Swaps in a minibinder against a DUF4369 domain-containing protein from Cytophagales

Target sequence: MKRLALLCFLLVTIFSCKEISYKEPQPSGKATLKTVPAELHGMYVLSDDKETSKDTLIITASGYRVVSDHKESPLGDSLVLKYYKGYYFLSINENPEWLLRIVKRQPNGDLAYFSMDTEEKNFNQLLRNLTKETTVDSVVIKGEKLYQINPSAHKLMKLIKKGYFKKALIMKKMNP

Starting binder: MRFFDFDDLSSKTLIILLIIVDLNYVRLKEEKDEEAFEIYNFFSSLYLKYPGNPKKASILRRLARRYRRILED

Folding the sequences together gives this model.
């Protein structure tokens, strides 16, 4: 009884979540940064505008660490950073696919953090719109349906300009 | 990270948690943290408490999915 209820509970949670992923680190065909550029180095507050919850992100040449965590996340084969046309592109390997997060350095040193808005209620419309922009492949991996794209760098920039990536947070630089 | 609070978690707090989990994903997956299953169950049970708040429920499902993927081999 408890094992069946737990299994049903687990299945419900994984089948109700949909996301857009990428076939390779983004932007496609652009050089991988082996170290984090110095302009990004420093400490950043991860909080909302009202400061009700916060953490600190420390960025160094090798990668980054959230202060509440014990270990650094280094750049490497599974955590890839690229720079293109004023944006930093962080590709995170969620094997076998890649997630993409986009970072824009503000003039004052703050970092604007962007991700694609995949709220469940909006997902079907997002998928329809995205399919008009670029090929969307659907795959099933371990019982989960995933939607993958592999835009050119030029197309990816168009997606950014059209608002497909939502600003989720401003990370405020400490002691600029 | 402070995701433990006696009051109801705000949508903004949940978004920050999701960002932190995303940033830590590769390390969490590599280490196969012993706490990952308990954290998965924590977020999964929390979304059941917010049936009238689809935004919070959506964020909690994404958090649970990240930890489900961390638990997969």
């Amino acid at each position: 009884m408890k094992r069946l209820a737990l299994l049903c509970f687990l299945l419900v949670t994984i089948f109700s979540c949909k996301e857009i992923s990428y076939k390779e680190p983004q932007p496609s065909g652009k050089a991988t940064l082996k170290t984090v550029p110095a302009e990004l180095h420093g400490m950043y507050v991860l909080s909302d505008d009202k400061e009700t919850s916060k953490d600190t992100l420390i960025i160094t040449a090798s990668g980054y660490r959230v202060v509440s965590d014990h270990k650094e996340s280094p750049l490497g084969d599974s955590l890839v950073l690229k720079y293109y046309k004023g944006y930093y592109f962080l590709s995170i390997n969620e094997n076998p696919e890649w997630l993409l997060r986009i970072v824009k350095r503000q003039p004052n040193g703050d970092l604007a953090y962007f991700s694609m808005d995949t709220e469940e209620k909006n997902f079907n419309q997002l998928l329809r719109n995205l399919t008009k922009e670029t090929t969307v492949d659907s795959v099933v991996i371990k019982g989960e349906k995933l939607y993958q794209i592999n835009p050119s760098a030029h197309k990816l920039m168009k997606l950014i300009k059209k608002g497909y990536f939502k600003k989720a947070l401003i990370m405020k630089k400490m002691n600029p | 990270m402070r995701f433990f609070d006696f009051d109801d978690l705000s949508s903004k707090t949940l978004i920050i948690l999701l960002i932190i989990v995303d940033l830590n994903y590769v390390r969490l997956k590599e280490e196969k943290d012993e706490e990952a299953f308990e954290i998965y169950n924590f977020f999964s049970s929390l979304y059941l408490k917010y049936p009238g708040n689809p935004k919070k429920a959506s964020i909690l499902r994404r958090l649970a999915r990240r930890y489900r993927r961390i638990l997969e081999d």

All structures and outcomes here are computed predictions rather than measurements.

1. How do valine 26 to methionine and arginine 27 to histidine together affect the starting design's binding strength? Prediction: It decreases sharply. In the binder's first helix, Val26 rests against target Ser78 and Leu79, while Arg27 forms a salt bridge with target Asp69 and touches Lys71. The variant cannot be placed reliably. Losing the bridge may matter, but either swap could be responsible.

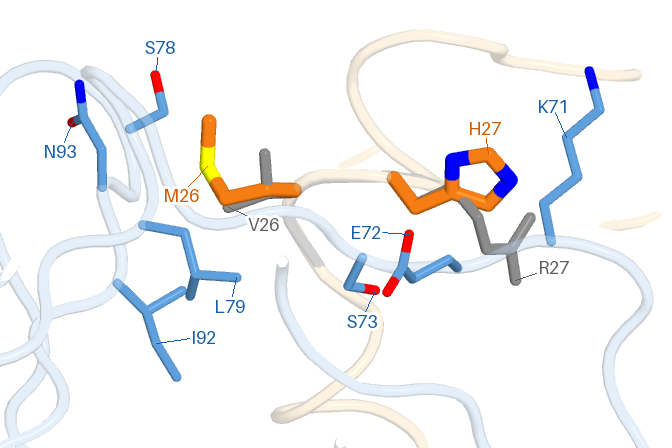
Valine 26 to methionine and arginine 27 to histidine, overlaid on the earlier pose, with old side chains gray, new ones orange and target residues, including Lys71, Ser78 and Leu79, blue. Here and below, any dashes link polar atoms that lie close in one sampled model; the text follows the consensus of the predictions, so the two can differ.

2. What's the verdict on asparagine 24 to tyrosine? Prediction: Unfavourable, with much weaker binding. Binder Asn24, in the first helix, hydrogen-bonds to target Asp69. No dependable binding position emerges with tyrosine, whose ring may be too bulky for this polar contact.

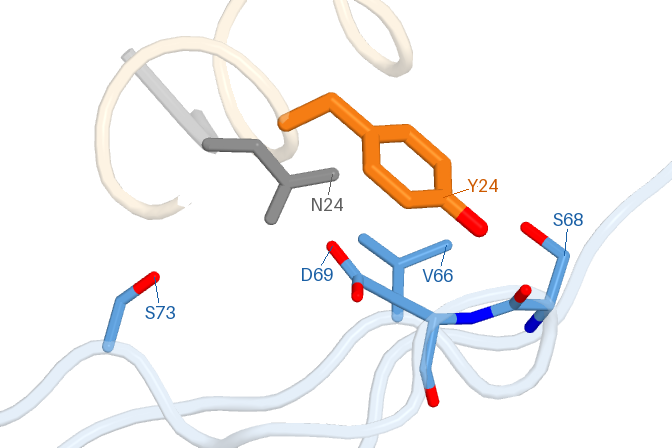
Asparagine 24 to tyrosine, overlaid on the earlier pose near target Ser68 and Asp69.

3. What happens to affinity when isoleucine 19 to valine is introduced? Prediction: Affinity holds about steady. Either side chain reaches from the first helix to target Tyr113 and Leu169, so this hydrophobic patch seems to tolerate one less carbon. The starting design remains the current lead.

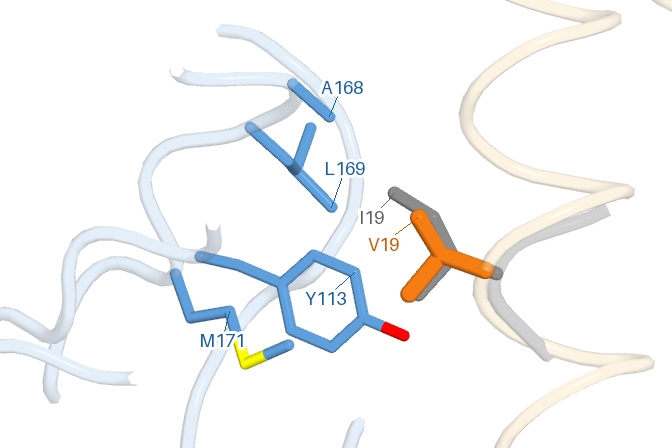
Isoleucine 19 to valine, beside target Tyr113 and Leu169.

4. What is the impact of arginine 65 to tryptophan? Prediction: Binding strength is essentially unaffected. In the third helix, binder Arg65 bridges to target Glu19, Glu94, Glu97 and Glu144. Tryptophan gives up those bridges, keeps the packing against target Cys17 and Glu144, and adds Leu146. The extra packing may offset the lost charge pairs. The swap is not kept.

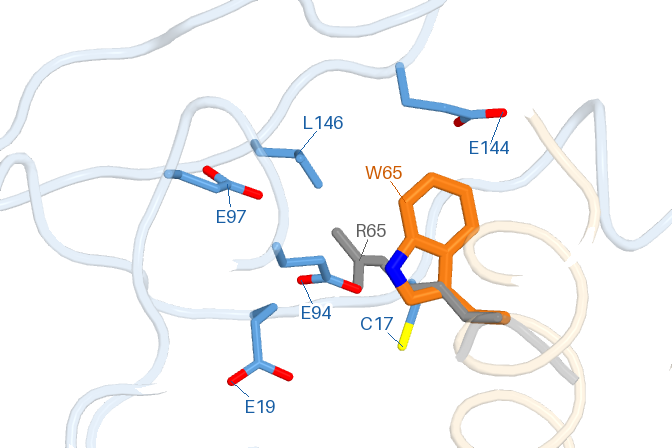
Arginine 65 to tryptophan, with target Cys17, Glu144 and Leu146.

5. What's the verdict on leucine 23 to phenylalanine? Prediction: Unfavourable, with far weaker binding. Binder Leu23, in the first helix, meets target Tyr64 through packing and a backbone hydrogen bond. Phenylalanine keeps both and also reaches target Leu57, Tyr113 and Met171, but binder Ile20 loses target Asp55 and Val66. The larger ring may disturb how the helix sits.

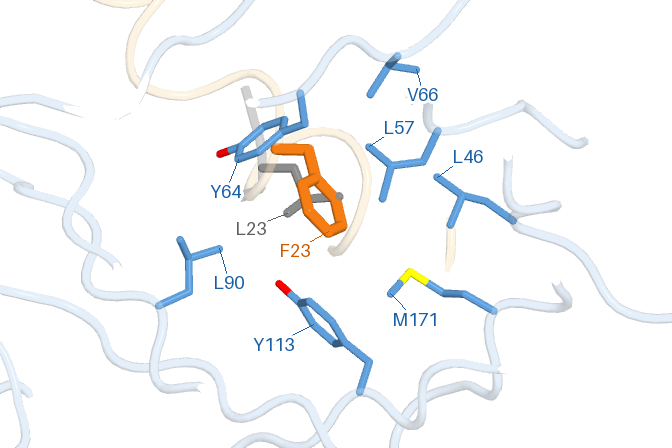
Leucine 23 to phenylalanine, among target Leu57, Tyr64, Tyr113 and Met171.

6. What happens to affinity with arginine 69 to valine? Prediction: Affinity falls steeply. From the third helix, binder Arg69 pairs with target Glu94, Glu97 and Glu144 and hydrogen-bonds to the backbone of Glu94 and Asn95. Valine's side chain can do neither, which probably explains why the variant has no convincing fit.

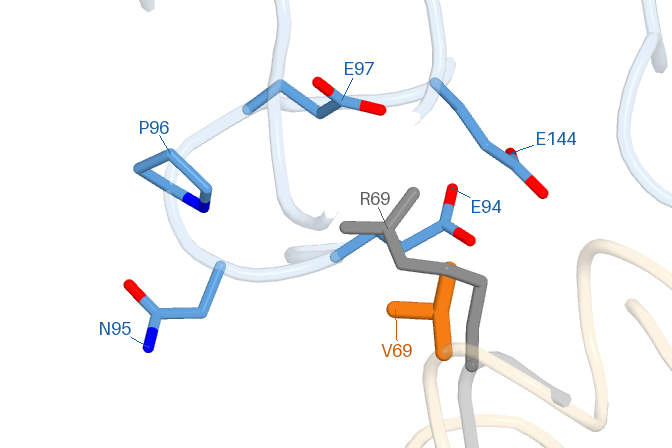
Arginine 69 to valine, with target Glu94, Asn95, Glu97 and Glu144.

7. How do aspartate 22 to valine and tyrosine 47 to histidine together affect binding strength? Prediction: It decreases greatly. Binder Asp22, in the first helix, bridges to target Arg101, and binder Tyr47, in the second, lies against target Thr13. The variant's placement is uncertain. Valine cannot form the bridge, but the two swaps' effects are not separable.

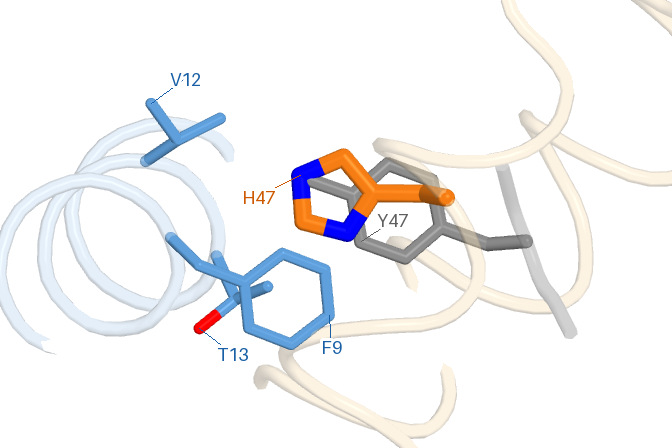
Tyrosine 47 to histidine, overlaid on the earlier pose near target Phe9, Val12 and Thr13.

8. What's the verdict on arginine 27 to tyrosine? Prediction: Unfavourable, with much weaker binding. No trustworthy arrangement with the target is found. As in the first variant, a largely uncharged ring replaces binder Arg27, suggesting that target Asp69 needs a positive partner here.

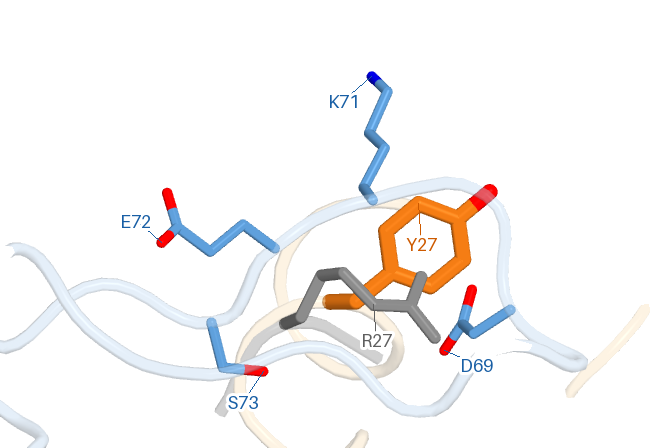
Arginine 27 to tyrosine, overlaid on the earlier pose near target Asp69 and Lys71.

9. What happens to affinity when isoleucine 19 to valine accompanies tyrosine 25 to alanine? Prediction: Affinity falls sharply. The variant does not dock convincingly. Since binder Val19 alone is tolerated, the likelier cause is Ala25, which removes the first-helix ring that lies against target Ile92 and Glu94.

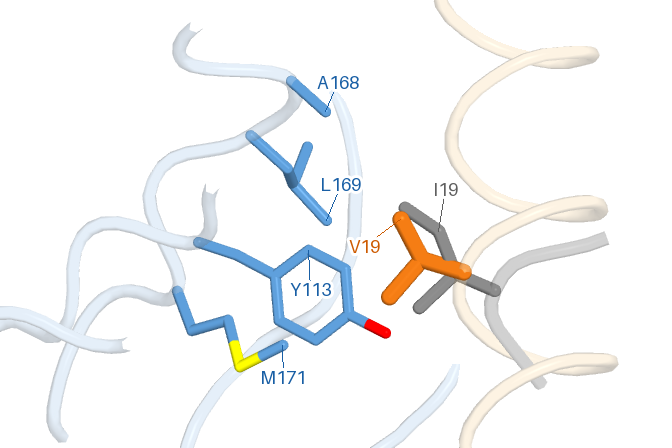
Isoleucine 19 to valine, with target Tyr113, Leu169 and Met171.

10. What is the impact of arginine 66 to tryptophan? Prediction: Binding strength decreases greatly. Binder Arg66, in the third helix, bridges to target Glu19 despite sitting near the like-charged target Arg101. With tryptophan the complex is poorly defined. The lost bridge or added bulk may outweigh any relief from repulsion.

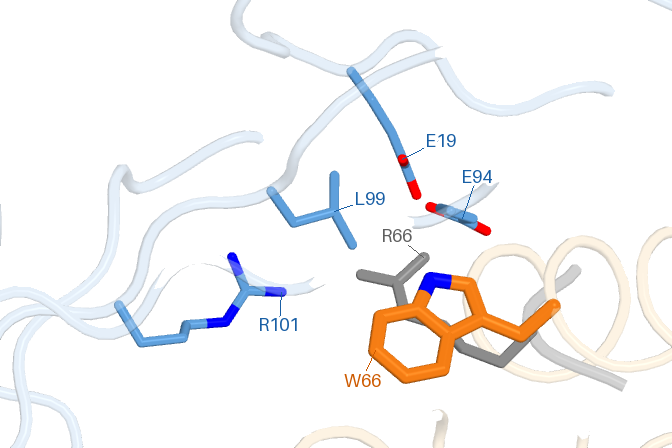
Arginine 66 to tryptophan, near target Glu19, Glu94 and Arg101.

11. What's the verdict on arginine 68 to proline? Prediction: Unfavourable, with far weaker binding. Binder Arg68 touches target Ile14, whereas the variant has no reliable placement. Proline lacks a backbone hydrogen-bond donor and may distort the third helix right beside binder Arg69.

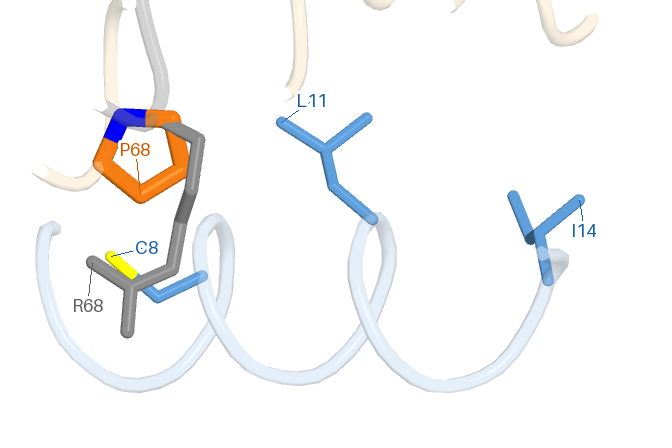
Arginine 68 to proline, near target Cys8, Leu11 and Ile14.

12. What happens to affinity with aspartate 22 to glutamate? Prediction: Affinity stays about level. The longer acid preserves the salt bridge to target Arg101, suggesting that charge matters more here than exact length. The starting design is still the current lead.

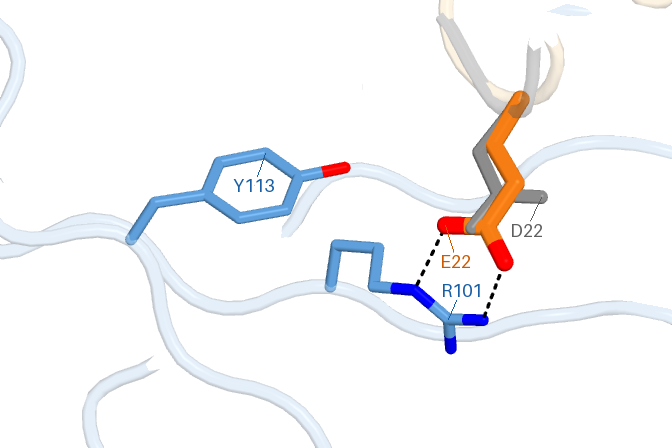
Aspartate 22 to glutamate, beside target Arg101 and Tyr113.

13. How do leucine 9 to proline and aspartate 33 to asparagine together affect binding strength? Prediction: It increases, and this variant becomes the current lead. Both positions lie in binder loops, with no lasting target contact before or after. The contacts do not explain the gain, and neither swap can be credited alone.

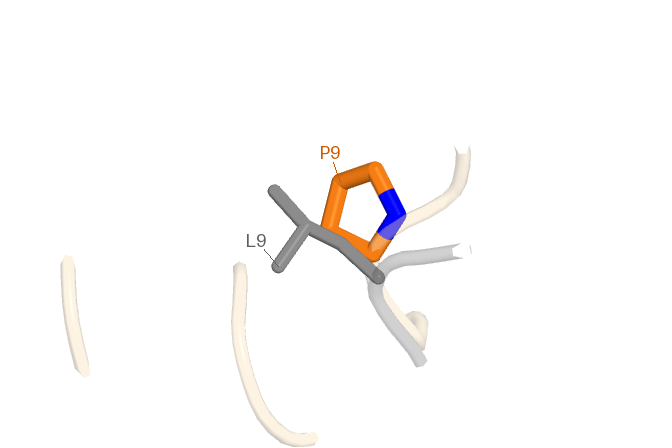
Leucine 9 to proline, with no target residue near enough to draw.

14. What's the verdict on isoleucine 16 to valine with lysine 55 to arginine? Prediction: Neutral, with binding close to the current lead's. In the first helix, binder Val16 retains target Ser47 and Leu169 and adds Asp48. In the third, binder Arg55 forms a salt bridge with target Glu119, which the lysine only grazes. These additions bring no clear benefit, and neither swap is kept.

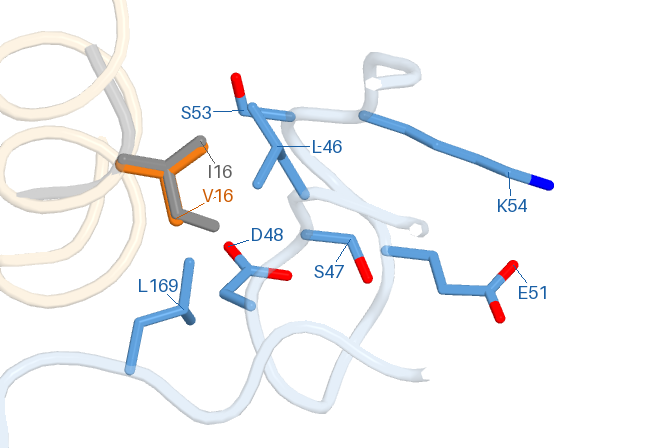
Isoleucine 16 to valine, beside target Ser47, Asp48 and Leu169.

15. What happens to affinity with leucine 23 to valine? Prediction: Affinity falls steeply. Binder Val23 still touches and hydrogen-bonds to target Tyr64, while binder Ile20 loses target Leu46. With both a larger and a smaller replacement faring badly, the site appears to prefer leucine's size and shape.

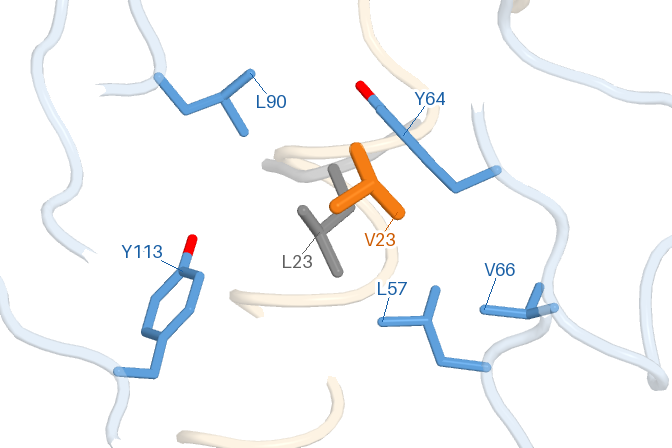
Leucine 23 to valine, among target Leu57, Tyr64 and Val66.

16. What is the impact of glutamate 31 to aspartate with glutamate 72 to leucine? Prediction: Binding strength is about unchanged. Binder Asp31 keeps the first helix's bridge to target Lys71. In the binder's tail, Leu72 trades a salt bridge with target Lys142 for packing against it, perhaps an even exchange. Neither swap is carried forward.

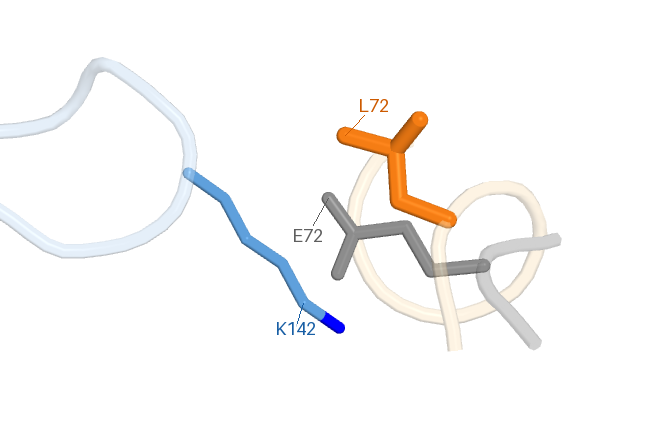
Glutamate 72 to leucine, beside target Lys142.

17. What's the verdict on arginine 62 to leucine? Prediction: Favourable, as binding improves, and the swap is kept. In the third helix, binder Arg62 bridges to target Glu19 and hydrogen-bonds to target Thr118 and the Lys18 backbone. Leucine instead nestles against Glu19 and Thr118, and binder Ser58 gains a hydrogen bond to the backbone of target Glu120. A compact nonpolar side chain may let this helix settle better.

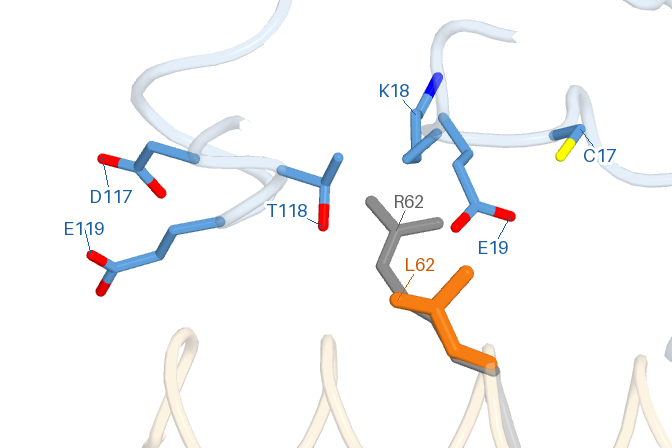
Arginine 62 to leucine, with target Lys18, Glu19 and Thr118.

The best design combines leucine 9 to proline, aspartate 33 to asparagine and arginine 62 to leucine. Its interface is modelled with confidence, and its predicted binding is far better than the starting design's.

Final binder: MRFFDFDDPSSKTLIILLIIVDLNYVRLKEEKNEEAFEIYNFFSSLYLKYPGNPKKASILRLLARRYRRILED

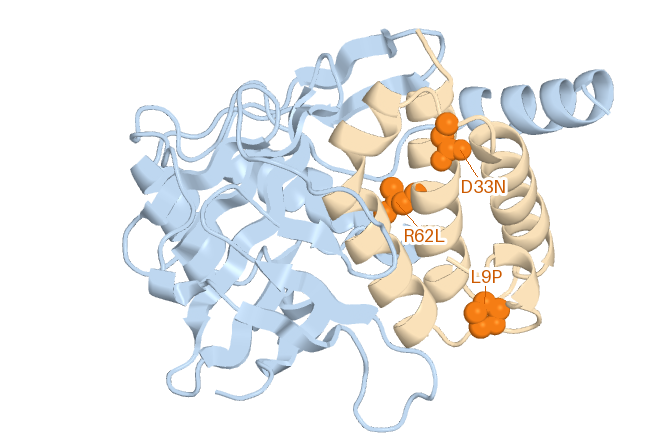
The final complex, with the target pale blue, the binder pale orange and the changed side chains as orange spheres.

For this target, the predictions favour an interface carried by the binder's first and third helices. On the first, they favour leucine at 23 against target Tyr64, isoleucine or valine at 19, and probably tyrosine's ring at 25. Binder Asn24 and Arg27 suit target Asp69, and either acid at 22 suits target Arg101.

On the third helix, they favour arginines at 66 and 69 facing the target's glutamates, and leucine at 62, while 65 accepts arginine or tryptophan. The binder's loop pair Pro9 and Asn33 is also favoured, for unclear reasons. The predictions argue against resizing 23, placing aromatic rings at 24, 27 or 66, removing the charge at 69, or putting proline at 68.